The target is the molybdopterin synthase sulfur carrier subunit from Pseudomonadota.

Target sequence: MDIKVRYFASMRDRMGRAEETVTVERDGITVEELWRQVAGGQEMPPNLLIAVNMEYTDASRQLKSGDEVAFFPPVTGG

Starting nanobody, numbered sequentially along the chain: QVQLVESGGGMVQPGGSLRLSCAASGFSYSYSIDSWVRRAPGKGPEWVSTIVDGEPGPSYAESVEGRFTISRDNAKNTLYLQMNSLKPEDTALYYCAKFTRGYGGSLSSYWGQGTQVTVSS

Predicted starting complex, target first:
């Protein structure tokens, strides 16, 4: 199962890359499980903003092959 | 009734330029993420560019970096995409998208109806 991952704004600096394709061994992993894989086992920050296929979602969202996951910093303009 | 209305599309020769606009109206939010997304014939949506409130520096897909510039005019509530050095593979229906966080904390995604860009000689 291949997942496209994108990091936006300051998430690019935190992760050291703007995007990657992640191959996982099973279907149905969650966004939280994907995060641990791309972040070297670190737990997901509680205020991280997540989109899957251009729609806001949460860390419990299950993924399928071809999904695109976006991580944004939890920043407000005010 | 919230609205996003794209404009500025058209037909242009390779190497040409276009500027897309996305006029936003009816929104009330504390935070937004504004994006351009395109859909070429027979393909799924492809992310193009994003501005995140409170963050410096917009983000671009690798395929458009150096050629496209996203900007926002907050006084006019309008998002722009300046497209230079256009190529035939840039031909697509271009959508603006706004991902908002309301003052009550709710998250919402909104899409315009799209504006067509055709790059052909």
């Amino acid at each position: 199962m291949d997942i496209k991952v994108r990091y936006f704004a300051s998430m690019r600096d935190r992760m050291g890359r703007a995007e990657e394709t992640v191959t996982v061994e099973r279907d149905g992993i969650t966004v939280e499980e994907l995060w641990r894989q791309v972040a070297g086992g670190q737990e997901m920050p509680p205020n991280l903003l997540i989109a899957v296929n251009m729609e806001y979602t949460d860390a419990s969202r299950q993924l399928k092959s071809g999904d695109e996951v976006a991580f944004f910093p939890p920043v407000t303009g005010g | 009734q919230v609205q996003l209305v794209e404009s500025g599309g058209g037909m242009v020769q390779p190497g040409g330029s276009l500027r897309l606009s996305c006029a936003a109206s009816g929104f009330s939010y504390s935070y937004s993420i504004d994006s351009w997304v395109r859909r070429a014939p027979g393909k799924g949506p492809e992310w193009v560019s994003t501005i995140v409130d409170g963050e410096p520096g917009p983000s671009y897909a690798e395929s458009v970096e150096g050629r496209f510039t996203i900007s926002r005019d907050n006084a006019k509530n309008t998002l722009y995409l300046q497209m230079n050095s256009l190529k035939p593979e840039d031909t697509a229906l271009y959508y603006c998208a706004k991902f908002t966080r309301g003052y009550g904390g709710s998250l919402s995604s909104y899409w315009g109806q799209g504006t067509q860009v055709t790059v052909s000689s």

None of these binders has been made or tested, so every structure and binding effect is computed rather than measured.

## Design 1

Q: What do G54N and S109T do to the starting nanobody, the first parent?

A: Together they are predicted to be neutral, and the parent stays. In CDR2, neither Gly54 nor Asn54 keeps a lasting contact with the target. In CDR3, Ser109 grazes target Tyr56, while Thr109 grazes target Met54 and Glu55 too. Binder Pro45 also meets target Met54, with no net benefit.

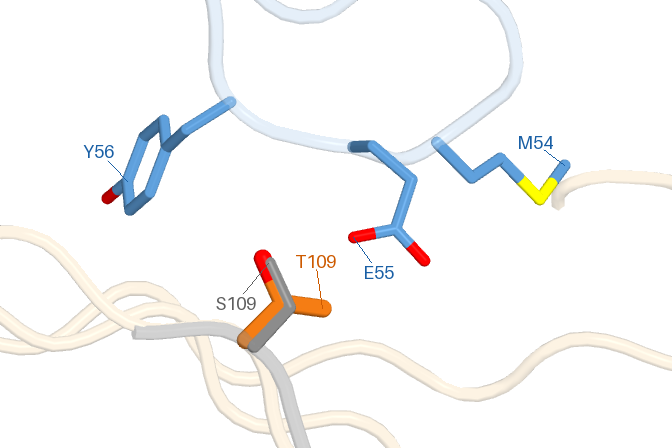
S109T, with the old side chain in gray, the new one in orange, and target Met54, Glu55 and Tyr56 in blue. These views use one predicted model apiece and draw its polar contacts as dashes; the text goes by what most predictions agree on, which may be fewer bonds.

## Design 2

Q: How does F99M in CDR3 fare?

A: It is predicted to bind better and becomes the parent. Phe99 rests against target Met54 and Tyr56. Met99 keeps both, adds target Ala51, Glu55 and Phe72, and hydrogen-bonds through its backbone to Tyr56. Binder Ser109 and Trp111 also engage target Glu55, although binder Val37 leaves target Met54. A flexible nonpolar chain probably fits this largely hydrophobic patch better than a rigid ring.

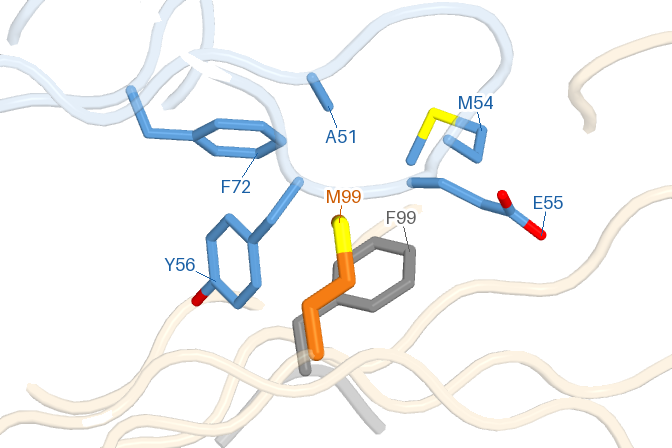
F99M among target Ala51, Met54, Glu55, Tyr56 and Phe72.

## Design 3

Q: What follows from T50Y in CDR2?

A: The design comes out behind in the prediction and is dropped. Thr50 sits against target Phe8, but with Tyr50 the model cannot place the binder reliably. The site may lack room for a large ring.

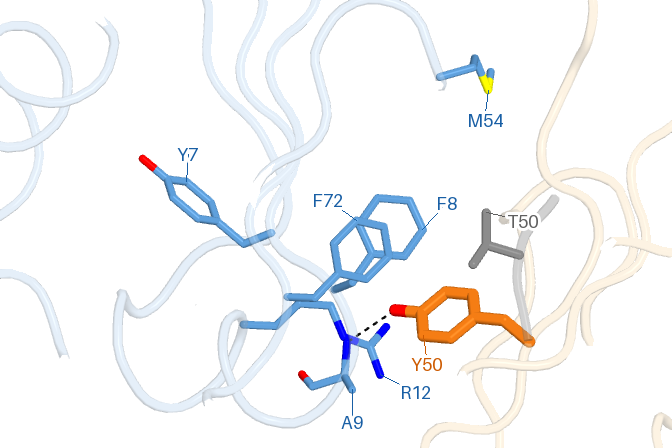
T50Y near target Phe8, Ala9, Arg12, Met54 and Phe72.

## Design 4

Q: What happens when I33F in CDR1 is paired with T50V?

A: The pair is less likely to bind, by the model. In the parent, Ile33 touches target Tyr56 and Phe72, and Thr50 touches target Phe8. The variant gives no dependable pose. Extra bulk at 33 or the missing hydroxyl at 50 could be responsible.

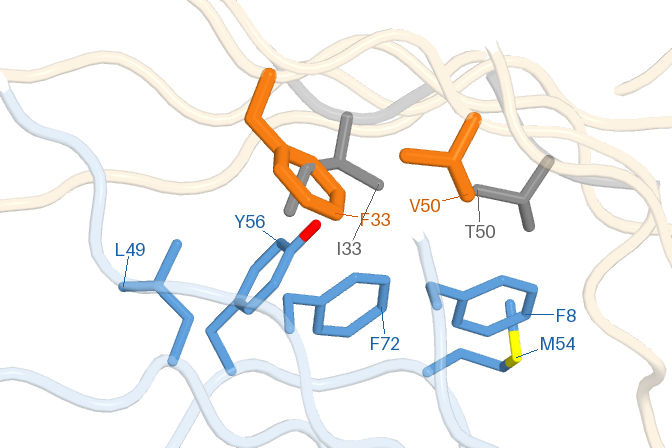
I33F and T50V with target Phe8, Tyr56 and Phe72.

## Design 5

Q: What is the effect of E55I in CDR2 with R101F in CDR3?

A: The modelled interaction gets much weaker. Binder Glu55 lies against target Ala9 and Pro73, and binder Arg101 against target Val75. Those partners are nonpolar, yet the hydrophobic replacements leave the binder's placement uncertain, so contacts cannot show which swap matters.

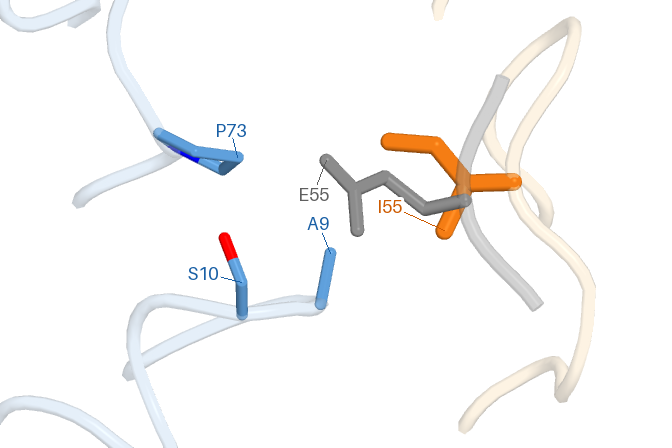
E55I laid onto the parent's pose, beside target Ala9, Ser10 and Pro73.

## Design 6

Q: How do the CDR3 swaps R101Y and S109I compare with the parent?

A: They are predicted to be strongly deleterious, and no trustworthy pose emerges. The parent's Arg101 meets target Val75, while its Ser109 touches target Glu55 and hydrogen-bonds to the backbone of target Tyr56. Isoleucine has no hydroxyl for such a bond, which may contribute, though R101Y could matter as well.

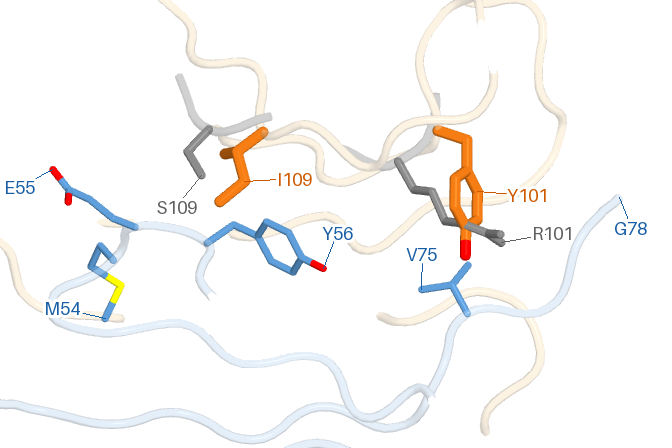
S109I and R101Y with target Glu55, Tyr56 and Val75.

## Design 7

Q: What does shortening a CDR3 side chain with L107V do?

A: The design is predicted to bind worse. Val107 touches target Tyr56 as Leu107 does, but binder Met99 loses target Ala51 and Glu55, along with its backbone hydrogen bond to Tyr56. Leucine may support the loop shape that seats Met99.

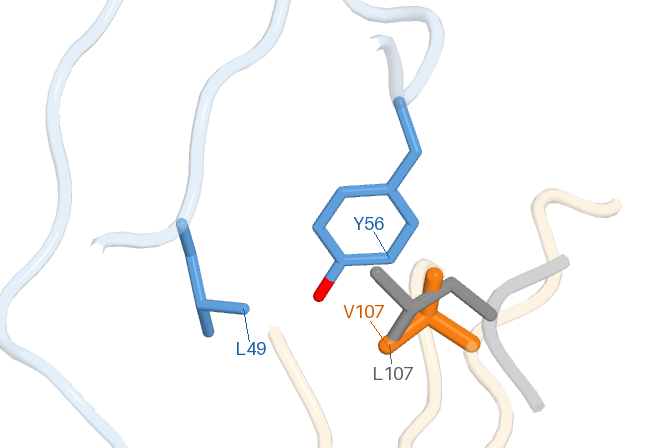
L107V beside target Leu49 and Tyr56.

## Design 8

Q: What comes of two aromatic swaps, I33F and S109W?

A: This design falls behind in the prediction, with no reliable pose to inspect. It replaces Ile33, which meets target Tyr56 and Phe72, and Ser109, which bonds to the backbone of target Tyr56. Crowding or the loss of serine's hydroxyl is plausible, but neither swap is isolated.

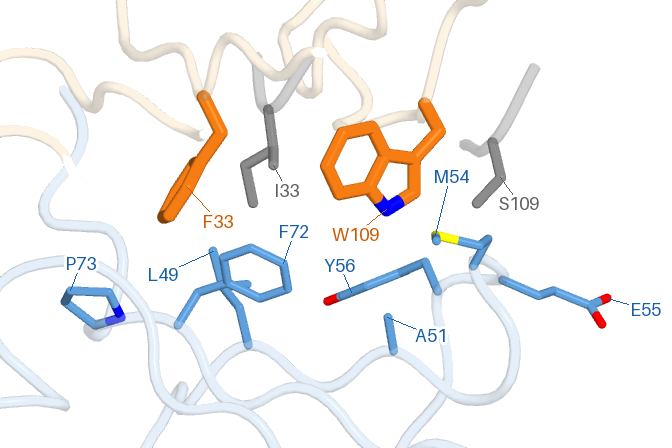
S109W and I33F with target Met54, Glu55, Tyr56 and Phe72.

## Design 9

Q: How does the parent respond to Y31I and S35Y in CDR1?

A: The modelled interaction weakens. Tyr31 reaches target Leu49 and Val75, whereas Ile31 reaches only Val75. Tyr35, despite its size, merely brushes target Met54, as Ser35 does. Binder Met99 also loses target Met54 and its hydrogen bond to target Tyr56, suggesting that one or both swaps disturb CDR3.

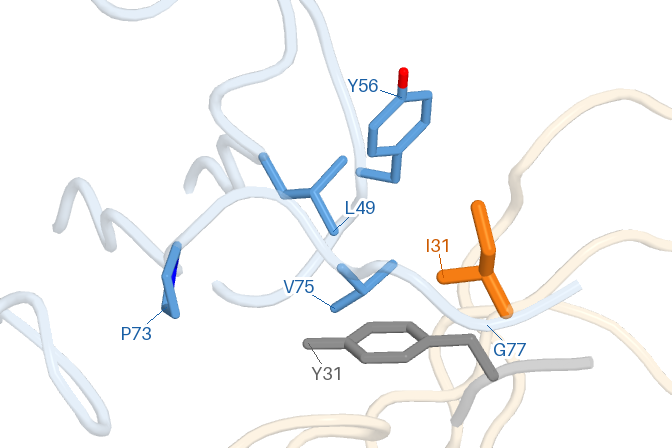
Y31I near target Leu49, Tyr56 and Val75.

## Design 10

Q: What does reversing a binder charge with E55K do?

A: By the model, the design is far less likely to bind. The parent's Glu55 touches target Ala9 and Pro73, while the lysine variant cannot be placed with confidence. Both partners are uncharged, so these contacts do not explain the drop. Together with design 5, it hints that glutamate's charge or shape matters.

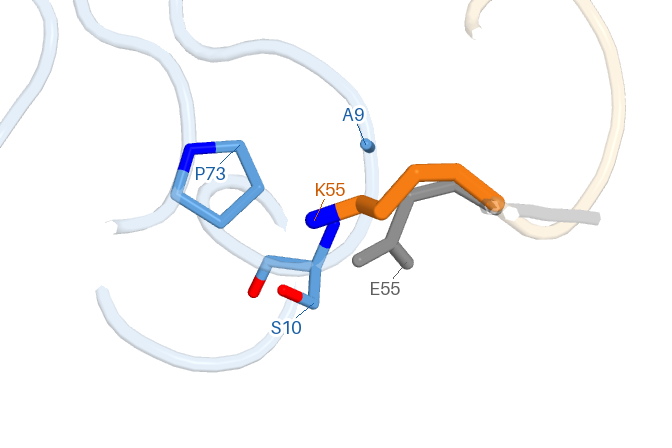
E55K laid onto the parent's pose, beside target Ala9, Ser10 and Pro73.

## Design 11

Q: What about I33L, which exchanges one isomer for another?

A: It is predicted to be deleterious. Ile33 nestles against target Tyr56 and Phe72, whereas Leu33 yields no convincing pose. Since both Phe33 designs also fall behind, this site may depend on isoleucine's branching near the backbone.

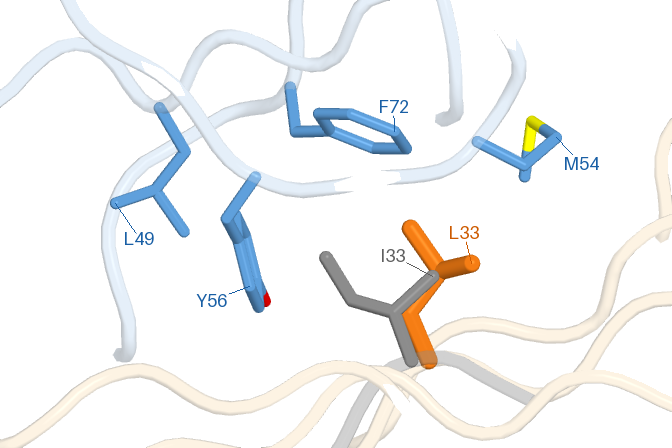
I33L with target Leu49, Met54, Tyr56 and Phe72.

## Design 12

Q: How do S59Y in CDR2 and T100I in CDR3 fare?

A: They come out ahead in the prediction, and both join Met99 in the new parent. Ser59 touches target Phe8 and hydrogen-bonds to target Arg12. Tyr59 lies against both and bonds to the backbone of target Ala9, so it appears to offer a broad surface and a longer reach for its hydroxyl. Residue 100 only skims target Tyr56 in either form.

The framework gains contacts too: Val37 with target Met54, Pro45 with target Asn53, and a hydrogen bond from the Trp47 backbone to target Glu68. Meanwhile, binder Val52, Glu55 and Met99 lose target Ala9, Pro73 and Glu55, respectively.

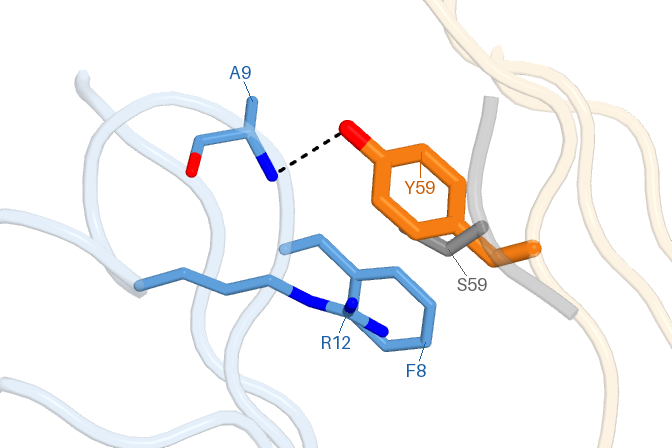
S59Y beside target Phe8, Ala9 and Arg12.

## Design 13

Q: What happens when I100T restores the threonine?

A: Predicted binding is about the same, and the parent keeps Ile100. Either residue only skims target Tyr56. This points to S59Y as the source of the previous gain.

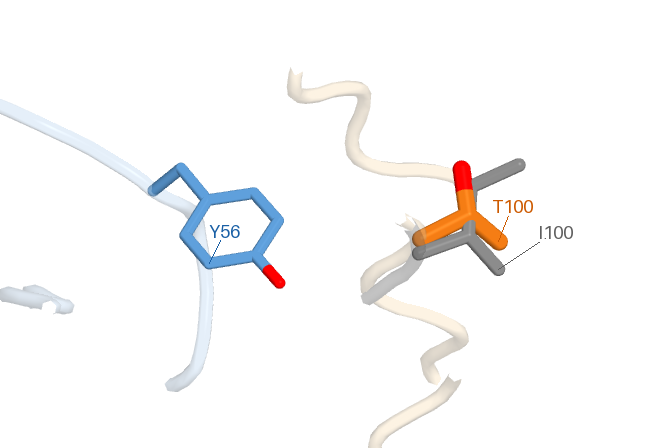
I100T next to target Tyr56.

## Design 14

Q: What does L107I do?

A: The design is predicted to bind worse. Both isomers touch target Leu49 and Tyr56, and binder Trp111 gains target Met54, but binder Met99 loses target Ala51 and Met54. As with valine, branching near the backbone at 107 seems to unsettle Met99.

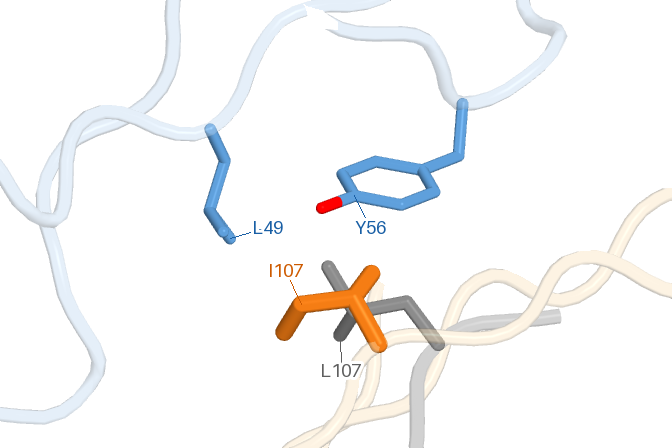
L107I beside target Leu49 and Tyr56.

## Design 15

Q: What is the result of Y59S with S109T?

A: The modelled interaction gets weaker. Ser59 keeps target Phe8 and hydrogen-bonds to target Arg12, but lacks tyrosine's packing against Arg12 and its bond to target Ala9. Thr109 retains serine's contacts. The framework gains of design 12 vanish, although binder Val52 and Trp111 recover contacts. Y59S is the likelier cause, but it is not isolated here.

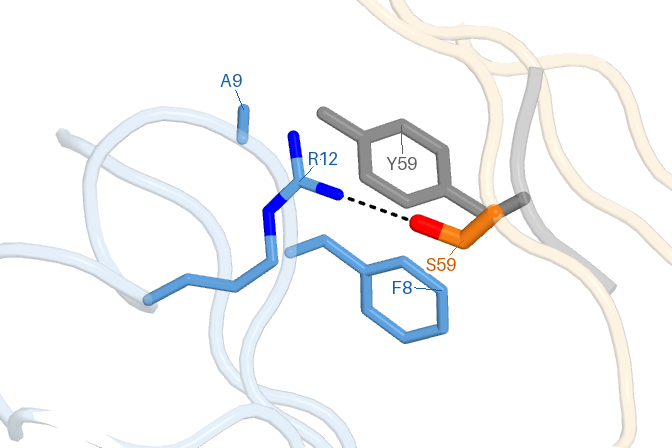
Y59S with target Phe8, Ala9 and Arg12.

## Design 16

Q: What is the result of V52I in CDR2 with S109T?

A: This design is more likely to bind, by the model, and becomes the parent. Val52 touches target Phe72, while Ile52, one carbon larger, spans target Phe8 and Phe72. Thr109, like serine, meets target Glu55 and bonds to the backbone of target Tyr56. Binder Trp111 gains target Met54. Fuller packing against the two rings is a plausible reason, though neither swap is tried alone.

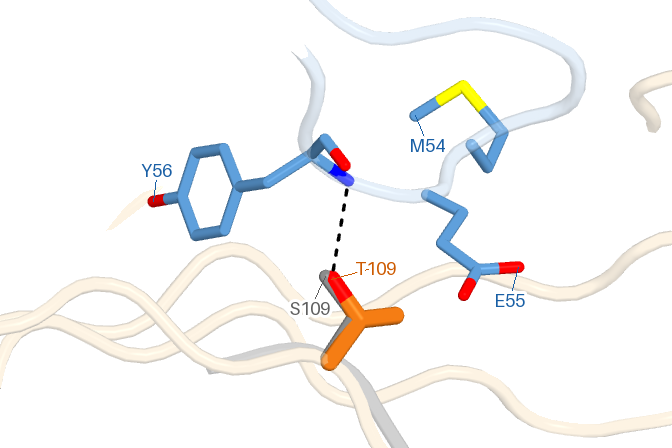
S109T beside target Met54, Glu55 and Tyr56.

## Design 17

Q: What does Y59S do by itself in this parent?

A: It is predicted to be deleterious, so Tyr59 stays. Serine keeps only target Phe8, giving up target Arg12 and the hydrogen bond to the backbone of target Ala9. This single swap supports the inference that tyrosine's ring and reach matter.

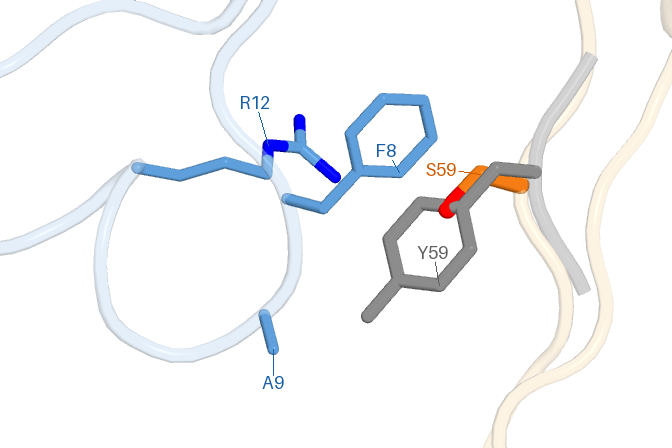
Y59S near target Phe8, Ala9 and Arg12.

## What the predictions favor

The best overall is design 16, carrying V52I, S59Y, F99M, T100I and S109T. It is predicted to bind far better than the starting nanobody, with moderate confidence in its modelled interface.

Final sequence: QVQLVESGGGMVQPGGSLRLSCAASGFSYSYSIDSWVRRAPGKGPEWVSTIIDGEPGPYYAESVEGRFTISRDNAKNTLYLQMNSLKPEDTALYYCAKMIRGYGGSLSTYWGQGTQVTVSS

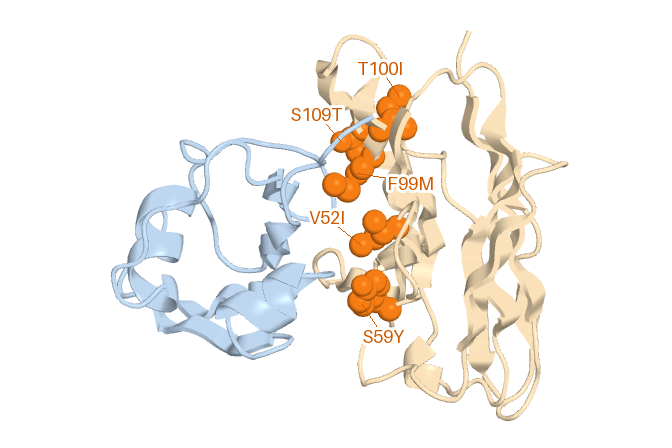
The final complex, with the target in pale blue, the binder in pale orange, and side chains that differ from the start as orange spheres.

The predictions favor closely fitted, mostly nonpolar side chains over the target's strands. The clearest gains come from a flexible methionine at binder position 99, against target Ala51, Met54, Tyr56 and Phe72, and a tyrosine at 59, which covers target Phe8 and Arg12 and bonds to the Ala9 backbone.

Around these, the favored binder has Ile33 and Ile52 on target Phe72, a compact Thr50 on target Phe8, and Leu107 on target Leu49 and Tyr56. A small hydroxyl side chain at 109, serine or threonine, bonds to the target backbone. Framework Val37, Trp47 and Trp111 gather on target Met54, though no swap probes them. Binder position 100 accepts threonine or isoleucine.

The predictions disfavor tyrosine at binder position 50, serine at 59, and even conservative swaps at 33 and 107. Bulky nonpolar residues at 109 and the Y31I and S35Y swaps also look unfavorable, though they appear only in pairs. The largest predicted losses all involve replacing binder Glu55 or Arg101, so both are best kept, with the direct evidence resting on Glu55.